# Designing a minibinder for a DUF4304 protein

A protein surface made largely of loops poses an awkward chemical problem. Its oily side chains lie beside charged and amide groups, so a binder has to cover the former without stranding the latter, away from both water and a hydrogen-bond partner. Here that surface belongs to a DUF4304 domain-containing protein from Erysipelotrichales, and the binder is a helical protein of 93 residues.

Target sequence: MKKKMSEQERKALQVKLRDLEELYAAGYRFVARNQSGELRAYKRKPYKEINFWFSNGYGQGYAITIRHDMFDMLNWNDQEPAHIKKAIESIRMQLEGNE

Starting binder: MVKELLEEYSKKVPLWNSPKFKKFRKELKKSGYSDPLKAAREAGLTADEFVFANVMAFFERVKRNPSLKPTKEDVEYALQKAREAGELYRKSQ

Computed backbone of the complex, before any changes:
Amino acid sequence: MKKKMSEQERKALQVKLRDLEELYAAGYRFVARNQSGELRAYKRKPYKEINFWFSNGYGQGYAITIRHDMFDMLNWNDQEPAHIKKAIESIRMQLEGNE
Amino acid sequence: MVKELLEEYSKKVPLWNSPKFKKFRKELKKSGYSDPLKAAREAGLTADEFVFANVMAFFERVKRNPSLKPTKEDVEYALQKAREAGELYRKSQ
């Protein structure tokens, strides 16, 4: 039985999808959450340091802090970063499957 | 500033490889890097030693990976995160 999505939930997913698509269009591919709770998007795959994630240091545009609620499921215990493209695809499926 | 810091921390590799810091790194790996404060406590690090460990780990990765070319801003960010980690550790003791 399909679980129906509220209008409020649908709007929230649409906003999240728009924001992720903008990040993807700007070249961001990965997201990871630091131990502090800070969430950052990266153009190259980041690696885990002692208390934060770090990626290649080419220019100021390689990492950007994003809204902490864009990836609620990510936490410091994760051993791999999330993929923005996969998140976009997942949200699209949720929106289509729930009208 | 980035080159100078890399040289400074390169001189500290013998300390980084001392038994205390090797124990710290071993404890970190056991936890999958999920609890660095616990690893620091088990290794007996002071707060200053934990800040050093955070900074040293960053520069060691940069040294081992020539394709990583951190900007001044990247280094400043890493130093700020190390200081934050040290404050959290100090308060947890």

The structures and binding effects described here may be plausible, but all are computed and none is measured. Each variant is made from the running best and compared with it. The starting design, which has no reliably predicted position on the target, is the first to hold that role.

## The binder's fourth and fifth helices

The first variant changes A to L at position 78, K to Y at position 81 and A to L at position 85, and it ranks lower. All three put more hydrophobic bulk on the fifth helix. The binder's placement stays uncertain, so contacts cannot explain the drop.

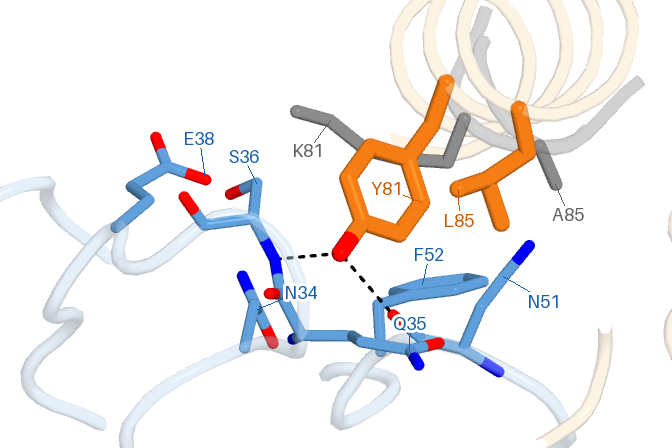
The changes K to Y at position 81 and A to L at position 85 are shown with target N34, E38, N51 and F52, with old side chains in gray, new ones in orange and target residues in blue. In every panel, a dashed line is a polar contact in that particular model; the text counts only contacts that most of the models share.

Changing K to Q at position 22, A to S at position 57 and L to R at position 88 is predicted to strengthen binding. The binder now settles into a definite pose. On the fourth helix, its S57 hydrogen-bonds to target E49 and rests against I50. On the fifth, its R88 hydrogen-bonds to target Q35 and lies against S36. Binder Q22 has no lasting contact. The new polar links may help fix the orientation, though no change is tested alone. This becomes the running best.

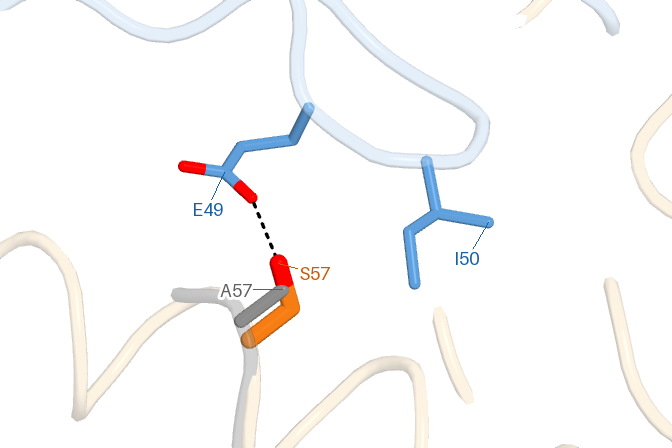
The change from A to S at position 57 is shown with target E49 and I50.

Next come Y to W at position 77 and A to H at position 78, a pair predicted to be harmless. Binder Y77 hydrogen-bonds to N34, E38 and R40 on the target's strands, whereas tryptophan, which has no hydroxyl, only packs against R40. Binder H78 trades alanine's contact with target F52 for F54 and Y58, hydrogen-bonding to the latter. The pose shifts, and links to target E49 give way to others at F54 and N56. Gains and losses seem to cancel, and the running best stays.

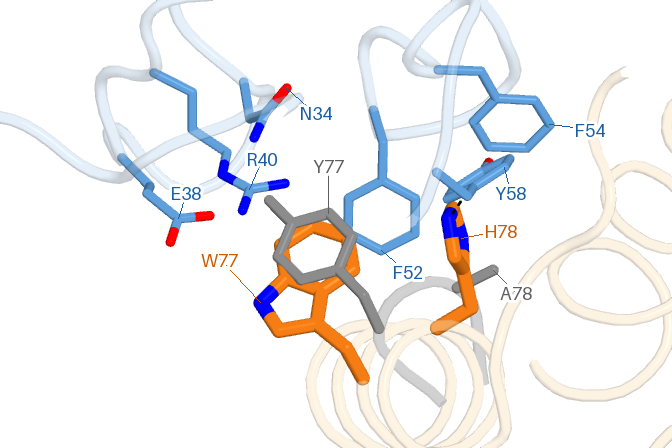
The changes Y to W at position 77 and A to H at position 78 are shown with target N34, E38, R40, F52, F54 and Y58.

With L to F at position 37 and F to I at position 58, the design ranks higher. Binder F37, on the third helix, reaches target Q35, where leucine had no consistent contact. At binder position 58, phenylalanine met only target F54, while isoleucine fits against E49, F52 and F54. A compact, branched side chain may nestle among these residues better than a flat ring, although either change could account for the gain. Both are carried forward.

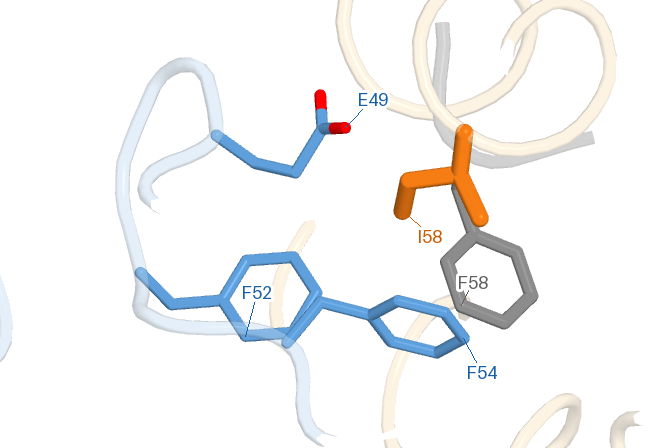
The change from F to I at position 58 is shown with target E49, F52 and F54.

## Around target Y47, E49 and N56

A variant with S to T at position 57, L to D at position 68 and E to T at position 73 ranks far lower. Binder T57 keeps serine's contacts. In the loop before the fifth helix, binder D68 forms a salt bridge with target R44 and still touches N56, but gives up leucine's packing on Y47. Binder T73 loses glutamate's contact with target Q60. Burying a charge carries a cost that the new salt bridge may not repay, but the cause is not isolated.

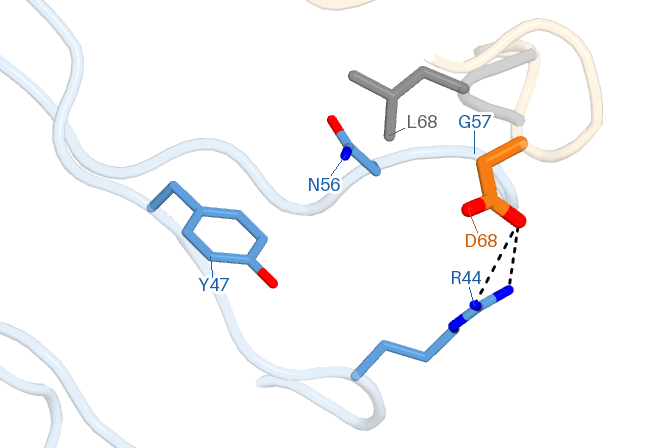
The change from L to D at position 68 is shown with target R44, Y47 and N56.

The combination of A to H at position 53, R to K at position 61 and L to N at position 68 is predicted to weaken binding. Binder H53 only grazes target I50, as alanine did. Binder K61 preserves the salt bridge to target E49 but loses arginine's contact with Y47. Binder N68 also leaves that ring, while gaining a backbone hydrogen bond to target N56. Arginine's broad, flat tip suits aromatic neighbours, so keeping the charge alone may not be enough.

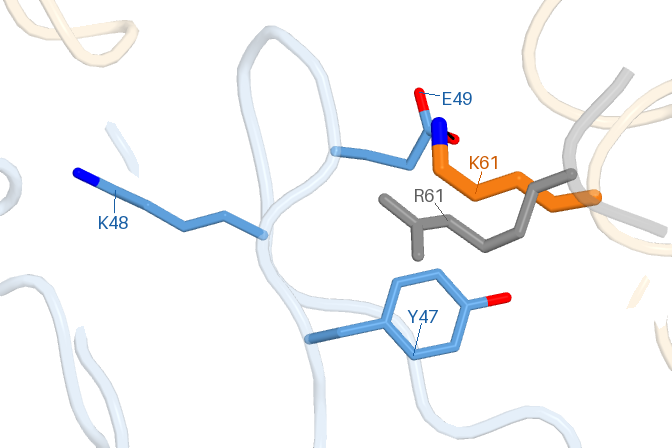
The change from R to K at position 61 is shown with target Y47, K48 and E49.

Together, G to N at position 32, D to E at position 74 and R to K at position 90 are predicted to be helpful. Binder N32 retains the backbone hydrogen bond to target Q79, and K90 stays out of the interface. Binder E74, one carbon longer than aspartate, keeps target F54 and N56 while reaching Y62 and hydrogen-bonding to the backbone of G57. That reach is a plausible benefit, as is new packing of binder P36 and F50 on target N51. Binder L68 leaves target Y47, so that contact seems dispensable. This is the new running best.

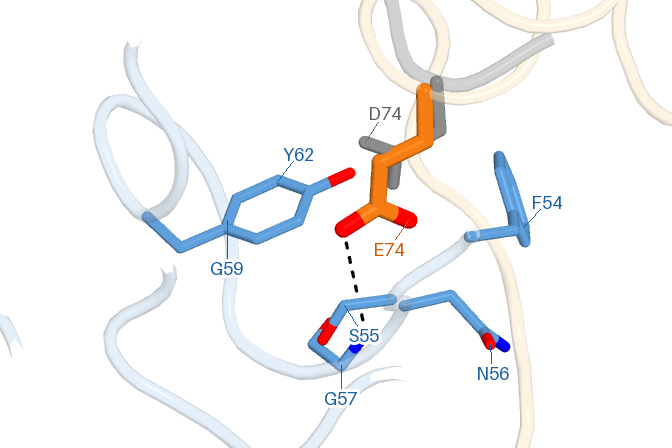
The change from D to E at position 74 is shown with target F54, N56, G57 and Y62.

## The binder's periphery and target E38

Changing V to E at position 13 and V to I at position 75 leaves the ranking about level. These residues, on the first and fifth helices, make no persistent contact with the target before or after. Some contacts elsewhere come and go, and the running best stands.

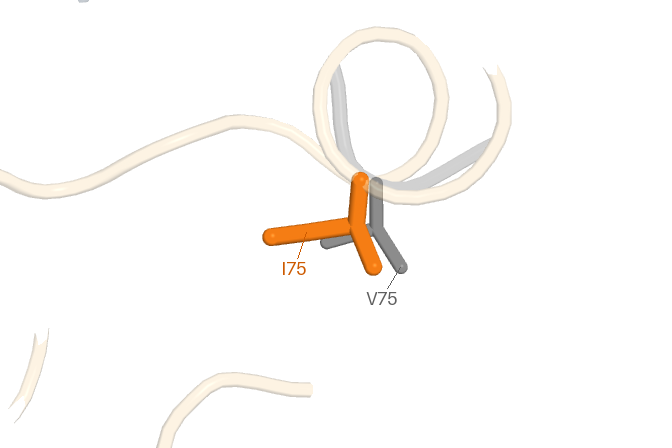
The change from V to I at position 75 is shown, with no target residue near enough to draw.

The trio of K to N at position 23, V to L at position 62 and K to Q at position 81 is predicted to be harmless. Binder position 23 remains out of contact, while L62 newly reaches target F54. Binder Q81 still packs against target F52 but cannot form lysine's salt bridge to E38. The added packing could be offsetting that loss, or both could matter little. The changes are not kept.

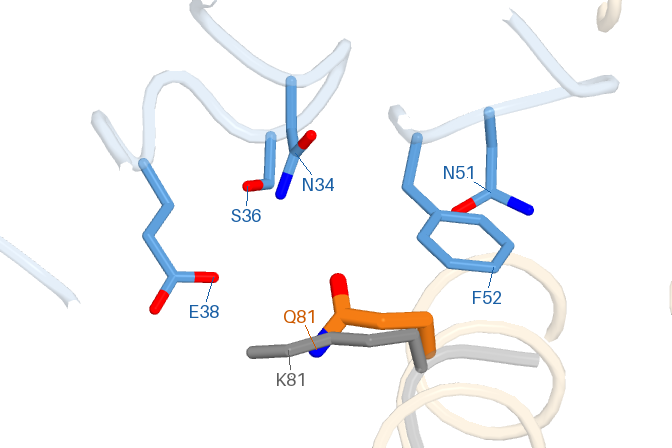
The change from K to Q at position 81 is shown with target N34, E38 and F52.

Pairing A to S at position 53 with K to Q at position 81 makes little predicted difference, and the running best remains. Binder S53 brushes target I50 just as alanine does. Again the salt bridge to target E38 disappears while packing on F52 survives, this time without leucine at binder position 62. The two variants suggest that the charge at position 81 is optional.

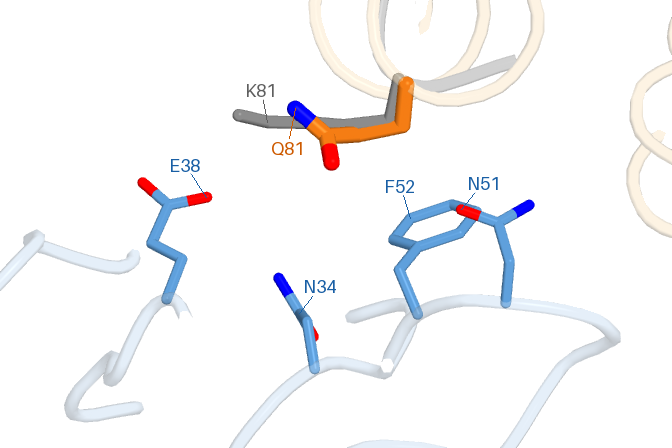
The change from K to Q at position 81 is shown with target E38, N51 and F52.

## Along the target loop from I50 to G57

The changes A to Y at position 53 and N to T at position 54 are predicted to weaken binding greatly. Binder Y53 packs more fully on target I50 than alanine did. Binder T54 also touches I50 but loses asparagine's hydrogen bond to target N51. Meanwhile, binder F24, Y33 and P36 lose contacts with target I50, E49 and N51, respectively. The large ring may crowd out its neighbours, or the shorter threonine may fit poorly.

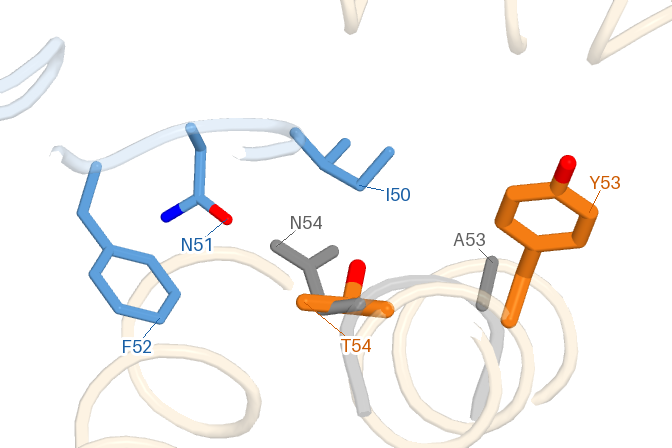
The changes A to Y at position 53 and N to T at position 54 are shown with target I50, N51 and F52.

With P to S at position 70 and A to N at position 85, the variant ranks much lower. Binder S70 gains a hydrogen bond to target N56, which proline hardly touched, and binder N85 packs on target N51 as alanine did. However, binder E74 loses its hold on target N56 and G57, and binder I58 leaves target E49. Proline stiffens a loop and alanine favors a helix more than asparagine does, so either change could unsettle the binder's shape.

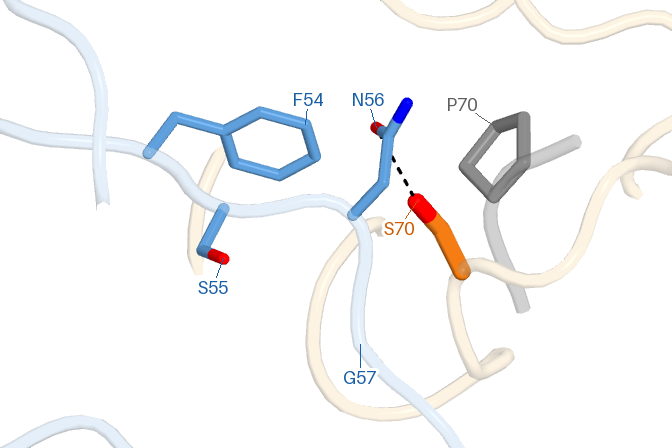
The change from P to S at position 70 is shown with target F54, S55, N56 and G57.

## The rim and center of the interface

A variant carrying S to R at position 31 and K to R at position 91 ranks higher and becomes the running best. Neither position, on the second and fifth helices, holds a contact with the target before or after. Binder Y33 even loses its packing on target E49 and I50. The contacts do not explain this result.

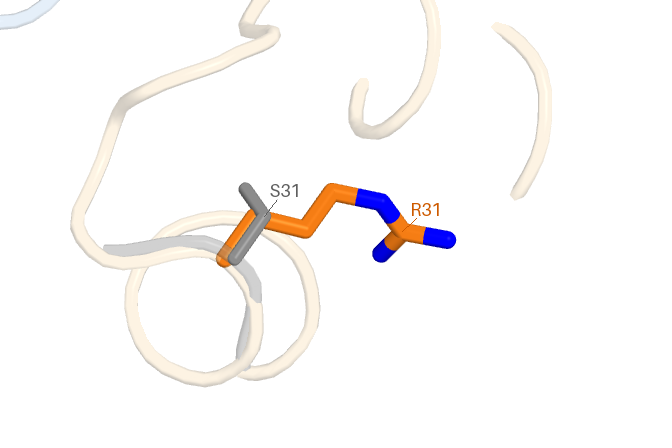
The change from S to R at position 31 is shown, with no target residue close enough to appear.

Changing F to L at position 37 and Y to V at position 77 is predicted to be very harmful. Binder F37 by now only skims target Q35 and N51, and leucine still skims Q35. The larger loss is at binder position 77, where tyrosine hydrogen-bonds to target N34 and E38 and packs on R40 and F54, but valine scarcely reaches R40. Since tryptophan was tolerated in an earlier variant without those hydrogen bonds, a large ring may matter more than the hydroxyl.

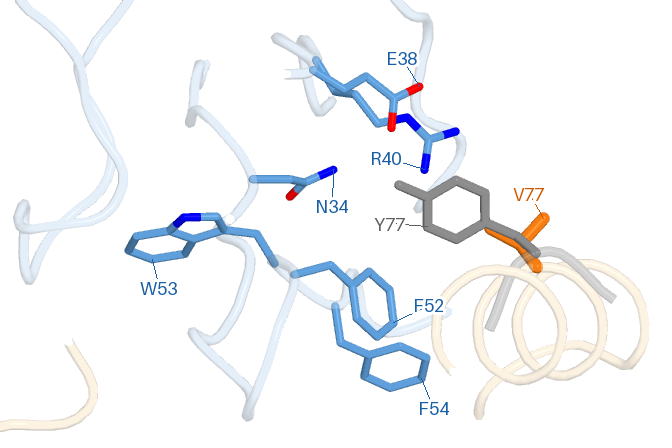
The change from Y to V at position 77 is shown with target N34, E38, R40 and F54.

For R to V at position 61 with E to S at position 74, predicted binding is far weaker. Binder V61 touches target E49, but both the salt bridge and the packing on Y47 are gone. Binder S74 touches target F54 and Y62 but loses glutamate's contact with N56. Each change removes reach and charge, and their effects cannot be separated.

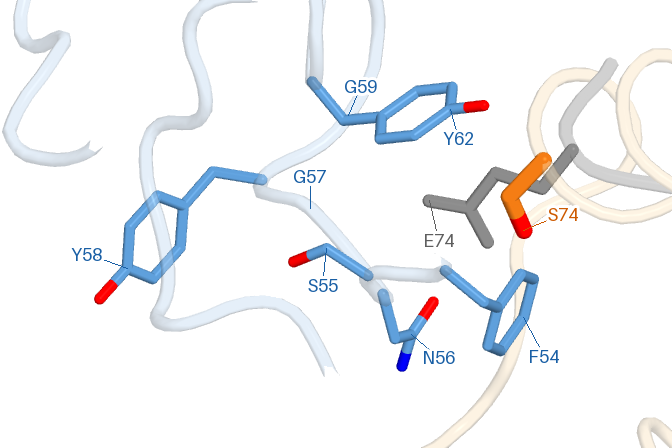
The change from E to S at position 74 is shown with target F54, N56 and Y62.

The set of Y to K at position 33, F to E at position 37 and F to Y at position 50 ranks far lower. In the loop after the second helix, binder K33 keeps tyrosine's contacts with target K48 and W76 and adds a hydrogen bond to the K48 backbone. It also puts like charges side by side. Binder E37 and Y50 both lose touch with target N51, as does binder P36. Making these aromatic positions more polar may loosen the packing around that residue.

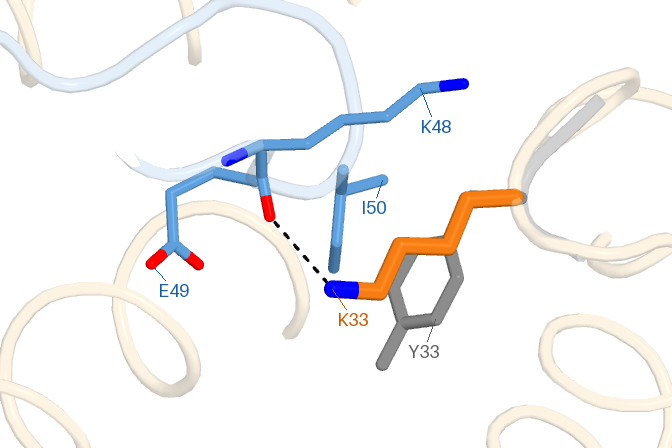
The change from Y to K at position 33 is shown with target K48, E49 and I50.

## What this target wants from a binder

The best design overall is the variant that introduced arginine at positions 31 and 91. It also inherits Q22, N32, F37, S57, I58, E74, R88 and K90. It ranks far higher than the start, and its interface is predicted with confidence.

Final binder: MVKELLEEYSKKVPLWNSPKFQKFRKELKKRNYSDPFKAAREAGLTADEFVFANVMSIFERVKRNPSLKPTKEEVEYALQKAREAGERYKRSQ

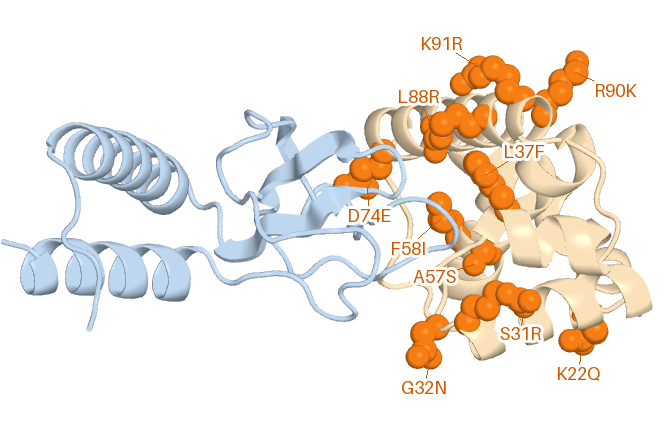
The whole final complex is shown with the target in pale blue, the binder in pale orange and side chains that differ from the start as orange spheres.

The predictions favor close packing around the target's exposed hydrophobic residues. Binder F24, L28, P36, F50 and N54 surround target I50, while binder I58 and A78 cover target F52 and F54. Position 58 appears to suit a branched aliphatic side chain, and position 77 a large aromatic one against target R40.

Around that core, they favor polar groups with suitable reach. Binder S57 and R61 engage target E49, with the arginine also lying on Y47. Binder E74 spans target F54 and N56, and binder R88 meets target Q35. Backbone hydrogen bonds from binder positions 32, 33 and 68 secure the edges, while position 81 accepts lysine or glutamine.

Because every variant combines changes, the cautions are inferences. The predictions favor keeping binder P70, A85 and the existing aromatics at 33, 37 and 50, and avoiding bulk at 53, aspartate at 68 and small side chains at 61, 74 and 77. Several lower-ranked variants gain a hydrogen bond or salt bridge, so a new bond is best judged together with the packing that it displaces.